# Editing a minibinder against PqqD

The target was coenzyme PQQ synthesis protein D (PqqD) from Bacteroides.

Target sequence: MRQKEDLVLRKVGKQYLIVDTRDGRTDMSDVYCMNESAAMIWKKIGERECSIQEIAEWLCGEYDVDIDVALKDVEKQIDEWRKFGLIE

Starting binder: GKVEVDPPPPGVTTLVAEPLPGHPDYYLVVWKIENKKNPKYAYILTVLVDLKTQKVVGFRLDGKKEPKKSDIQKLVDEVRKKGPPKNFFKQHNN

Every structure and binding effect here was computed rather than measured, and could be mistaken.

## 1. P7A and V47E

We began at binder P7, whose backbone hydrogen-bonded to target R10, and V47, which rested against target V12 and L17. The mutant was predicted to engage the target less strongly than the parent sequence did. A7 only grazed R10, and E47 kept L17 but lost V12. A charge probably suited that greasy patch poorly.

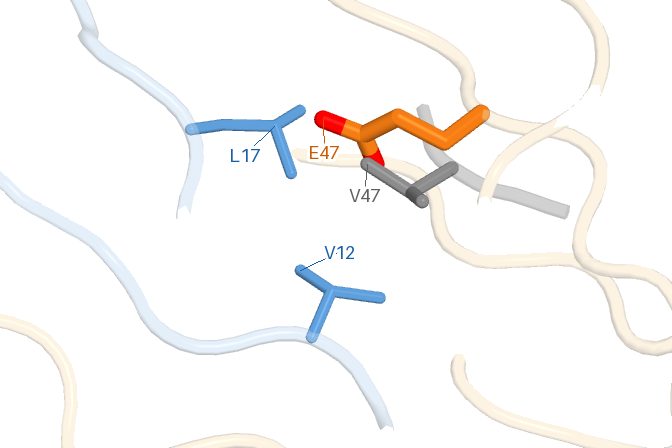
V47E beside target V12 and L17, with the old side chain gray, the new one orange and target residues blue. The close-ups each come from a single predicted structure, whose polar contacts are dashed; the description keeps to bonds found in a majority of the models.

## 2. D6W and W31Y

Binder D6 touched target K11 and made a backbone hydrogen bond to R10, while W31 lay against that same arginine. These edits were expected to weaken binding greatly. The pose shifted, with W6 reaching target Y16 and K43, and Y31 touching R10 and V12. Perhaps the added contacts could not replace an acid beside two basic residues.

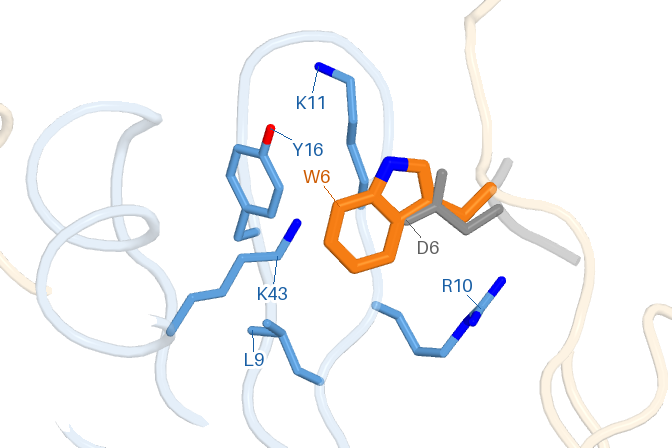
D6W with target R10, K11, Y16 and K43.

## 3. W31V and N87L

Here binder W31 gave up its ring beside target R10, and N87, which had no lasting contact, became leucine. With both applied, binding was presumably much reduced. No reliable pose emerged, so we can only suspect that the arginine needed tryptophan's broad face.

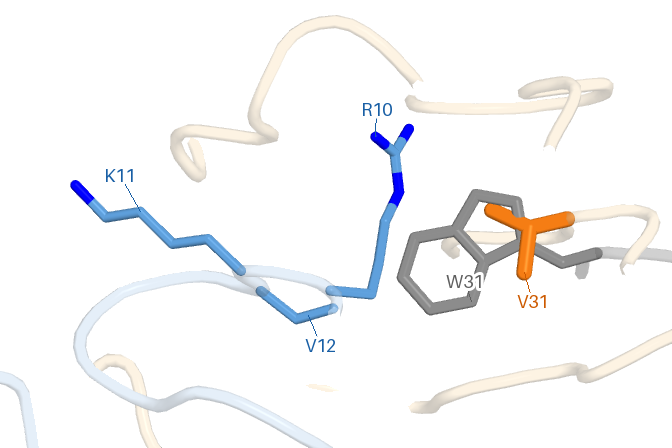
W31V with target R10, K11 and V12.

## 4. Y41L and G63R

Binder Y41 had no consistent partner, and G63 just brushed target T26. In the prediction, this mutant seemed to bind about as strongly as the parent sequence. L41 met target D23 and R63 met T26, but binder L61 lost target V31. The changes may have cancelled out.

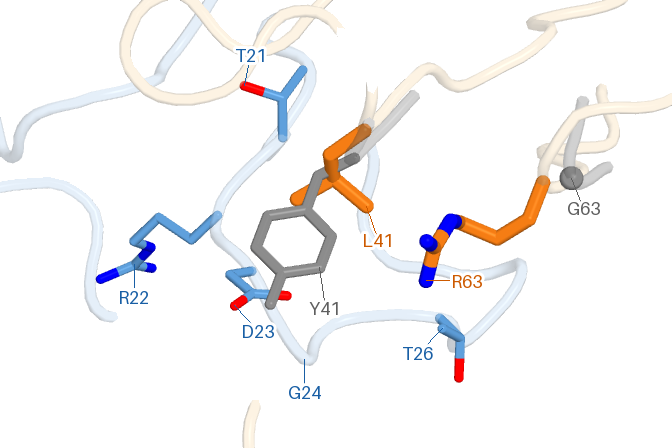
Y41L and G63R near target D23 and T26.

## 5. D6N, L45M and K90P

Binder D6 sat by target R10 and K11, L45 skimmed target L17, V19 and V31, and K90 had no regular contact. Taking on these edits would, by the computation, cost binding. The pose moved: M45 settled against V31, and P90 grazed target C33. N6 kept aspartate's contacts, so its missing charge was one possible cause.

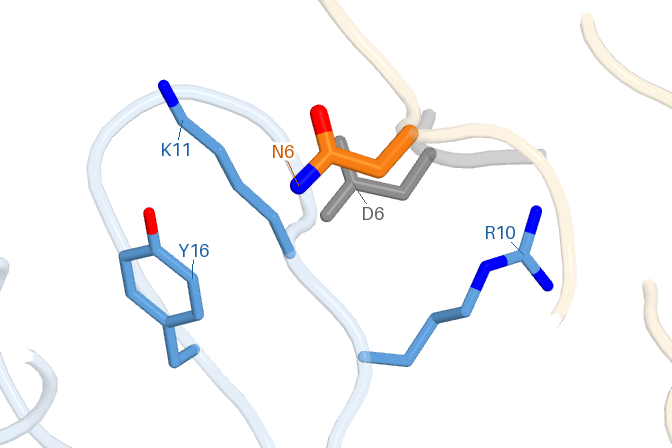
D6N with target R10, K11 and Y16.

## 6. D6Y and V47M

Now consider binder D6, beside target R10 and K11, together with V47, against target V12 and L17. The prediction flagged this mutant as probably far looser than the parent sequence. It had no trustworthy pose to inspect. Losing the acid or crowding the hydrophobic patch could each have contributed.

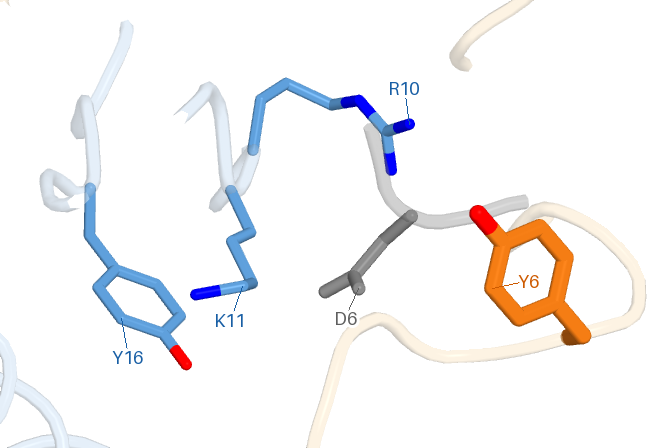
D6Y laid onto the parent sequence's pose, with target R10, K11 and Y16.

## 7. W31A and K55N

Binder W31 covered target R10, and K55 touched target Q15. The modelled mutant engaged the target far less strongly than the parent sequence did. N55 kept Q15, but A31 hardly reached R10, and binder P7 and P9 lost their hold on it too. The tryptophan may have organized that whole cluster.

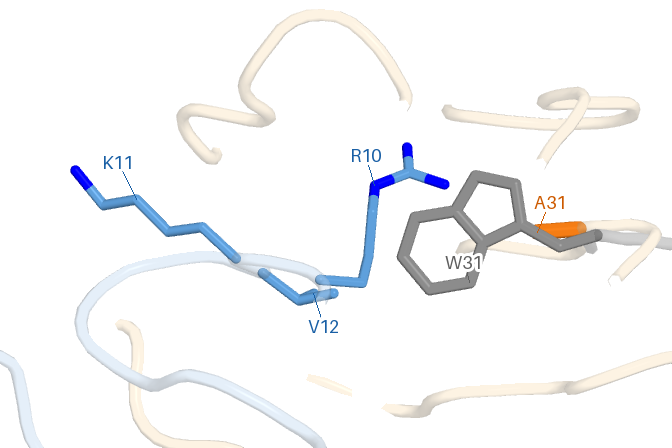
W31A with target R10, K11 and V12.

## 8. D6S, P8F and K37F

Binder D6 contacted target R10 and K11, P8 brushed R10, and K37 brushed the target's own D6. The trio was expected to weaken binding sharply. S6 hydrogen-bonded to K11's backbone, F8 found no steady partner, and F37 leaned on target D6. Both binder positions 6 and 7 lost their bonds to R10, which plausibly loosened the loop's grip.

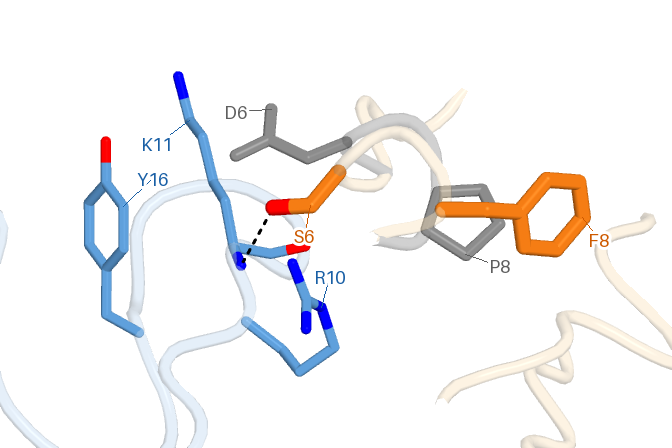
D6S and P8F with target R10, K11 and Y16.

## 9. V49A, F59W and F89M

Binder V49 grazed target V12, F59 rested on target V31, and F89 had no stable contact. With these edits, modelled binding was enhanced, and the mutant became the parent sequence. A49 and W59 kept the old partners, while M89 reached target Y32 and F84. Binder D6 also gained a salt bridge with target R10. Either gain might have helped, and no single edit could claim the credit.

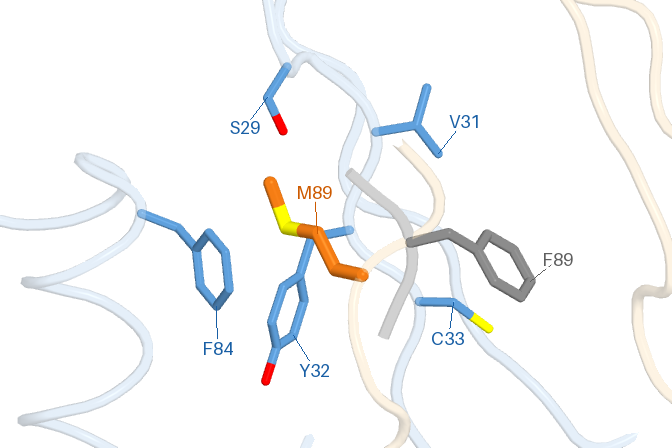
F89M with target V31, Y32, C33 and F84.

## 10. I33L, V56I and M89F

Binder I33 touched target V8 and V19, V56 touched target V12 and made a backbone bond to Q15, and M89 lay against target Y32 and F84. The mutant seemed, computationally, to bind about as strongly as the parent sequence. L33 traded V8 for target T21, I56 added contact with Q15 and target L17, and F89 lost its partners. Gains and losses perhaps balanced.

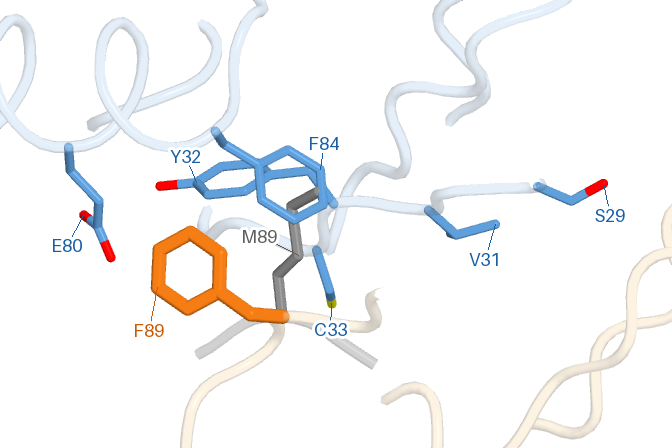
M89F with target Y32, E80 and F84.

## 11. E4P and M89F

Binder E4 touched target K11 and paired backbones with G13, while M89 met target Y32 and F84. Were the binder to adopt both edits, the predicted result would be a loss of binding. F89 kept both partners and added target E80. P4 retained the backbone bond but lost K11, and binder K37 lost a salt bridge with target E5. Weaker charge pairing was a plausible cause.

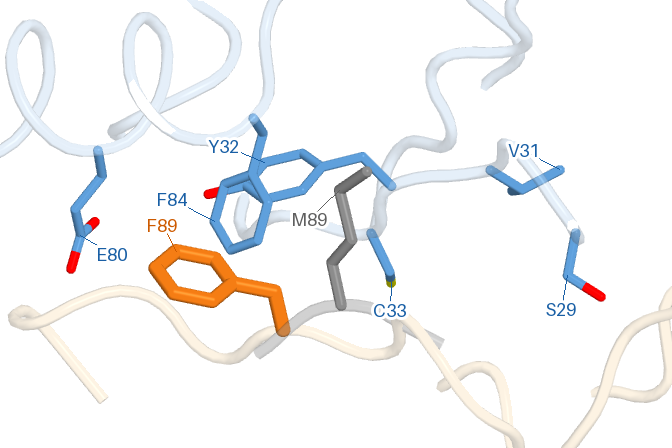
M89F with target V31, Y32, E80 and F84.

## 12. Y43N and L61F

Binder Y43 lay along target T21, G24 and T26, hydrogen-bonding to the backbone of R22 and G24, while L61 touched target V19. The prediction flagged this mutant as probably tighter, and it became the parent sequence. F61 spread across target V19, T26, S29, D30 and V31. N43 kept the G24 bond and added one to S29. The smaller residue may have made room for the ring, though neither edit was tried alone.

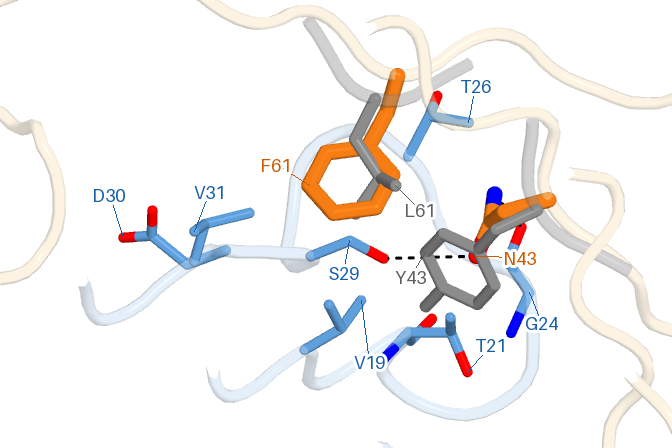
Y43N and L61F with target V19, G24, T26, S29 and V31.

## 13. P8Y, K37W and M89R

Binder P8 grazed target R10, K37 formed a salt bridge with target D6, and M89 brushed target Y32. This mutant was computed to engage the target much less strongly than the parent sequence did. Y8 found no firm contact, and R89 met target F84. W37 could not keep the salt bridge, and binder D6 lost its own with R10. Those broken pairs likely mattered.

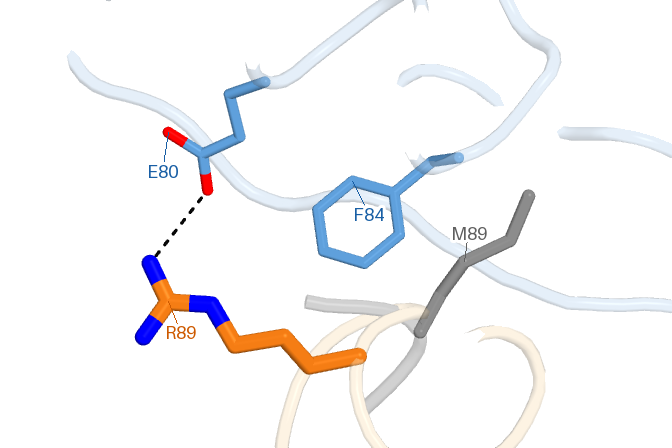
M89R near target E80 and F84, with the old binder laid onto the new pose.

## 14. P8E, L45W and F61N

Binder P8 skimmed target R10, L45 touched target V19 and V31, and F61 spanned V19, T26 and S29 through V31. The edits were expected to weaken binding. The pose shifted, and although E8 and W45 kept the old partners, N61 only brushed target R25, T26 and M28. A small amide probably could not fill the ring's place.

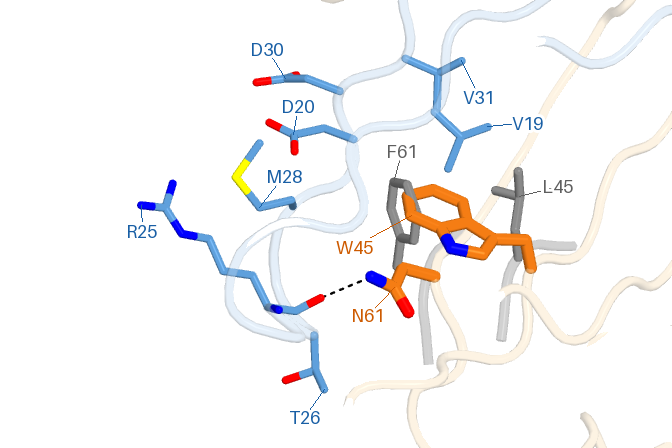
F61N and L45W with target V19, T26, M28 and V31.

## 15. Y41K, D62N and N93V

Binder Y41 rested on target D23, while D62 and N93 lightly touched target T26 and N35, respectively. With these edits, predicted binding was reduced. K41 scarcely reached D23 and N62 had no steady partner, but V93 bonded to N35 and met target S37, I41 and D73. The tail's gains apparently failed to offset losses elsewhere, including binder K37's salt bridge and V47's contact with target V12.

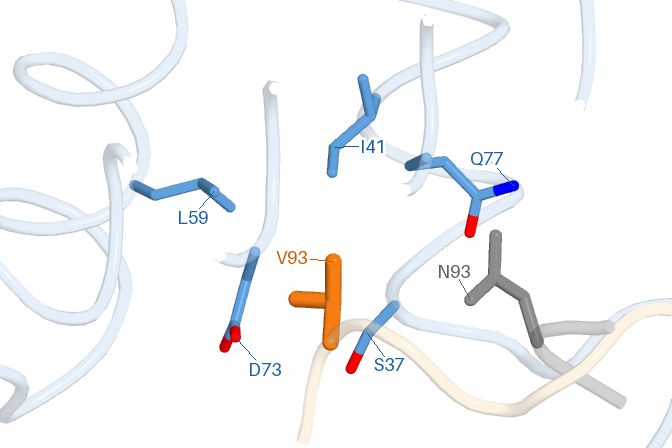
N93V near target S37, I41 and D73, with the old binder laid onto the new pose.

## 16. D6N, N43E and H92R

Binder D6 held its salt bridge with target R10, N43 hydrogen-bonded to target G24 and S29, and H92 had no persistent contact. The modelled mutant seemed to bind far less strongly than the parent sequence. N6 lost the bridge, and E43 lost the G24 bond. R92 bonded to target Q77 but sat near the like-charged K76. Any of the three charge changes could have hurt.

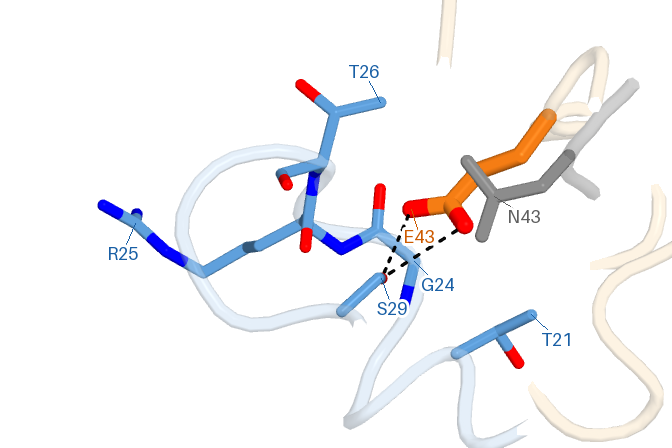
N43E with target T21, G24, T26 and S29.

## 17. W59P and M89A

Binder W59 lay against target D30 and V31, and M89 grazed target Y32. Adopting these edits would bring a large predicted loss of binding. A89 touched Y32 and P59 kept only V31, while binder K37 lost its salt bridge and N43 lost some contacts. Proline may have distorted the strand, since it lacks a backbone hydrogen to donate.

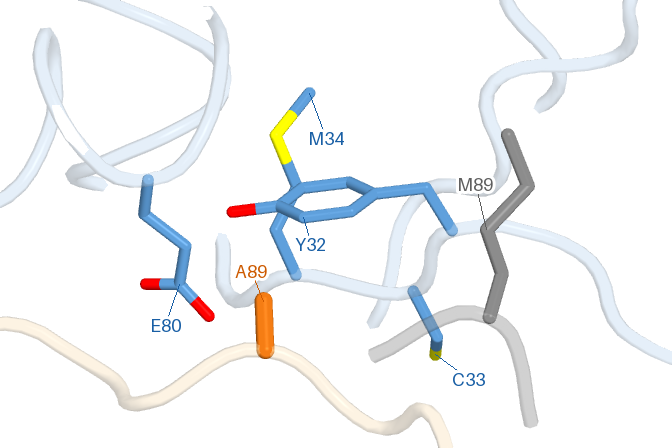
M89A near target Y32, C33 and E80, with the old binder laid onto the new pose.

## What this target wants

The best design was mutant 12, carrying V49A, F59W, F89M, Y43N and L61F. It had a confidently modelled interface and was predicted to bind far better than the start.

Final binder: GKVEVDPPPPGVTTLVAEPLPGHPDYYLVVWKIENKKNPKYANILTVLADLKTQKVVGWRFDGKKEPKKSDIQKLVDEVRKKGPPKNFMKQHNN

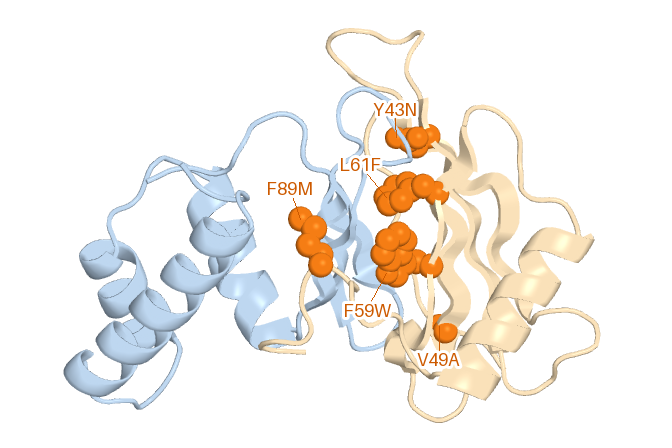
The final complex, with the target pale blue, the binder pale orange and side chains that differ from the start as orange spheres.

So what should we take away? Edits always came in groups, which leaves each preference an inference. Around target R10, the predictions favored aspartate at binder position 6 and tryptophan at 31, and every mutant replacing either fared worse. They favored compact hydrophobic residues at 47 and 56 against target V12 and L17, and aromatic rings at 59 and 61 over the patch around target V31. A small, neutral hydrogen-bonding residue at 43 suited target G24 and S29, and lysine at 37 suited target D6.

The predictions argued against breaking those salt bridges, charging position 47, shrinking the ring at 61 or putting proline at 59. Extra contacts from the binder's tail did not make up for losses at these sites.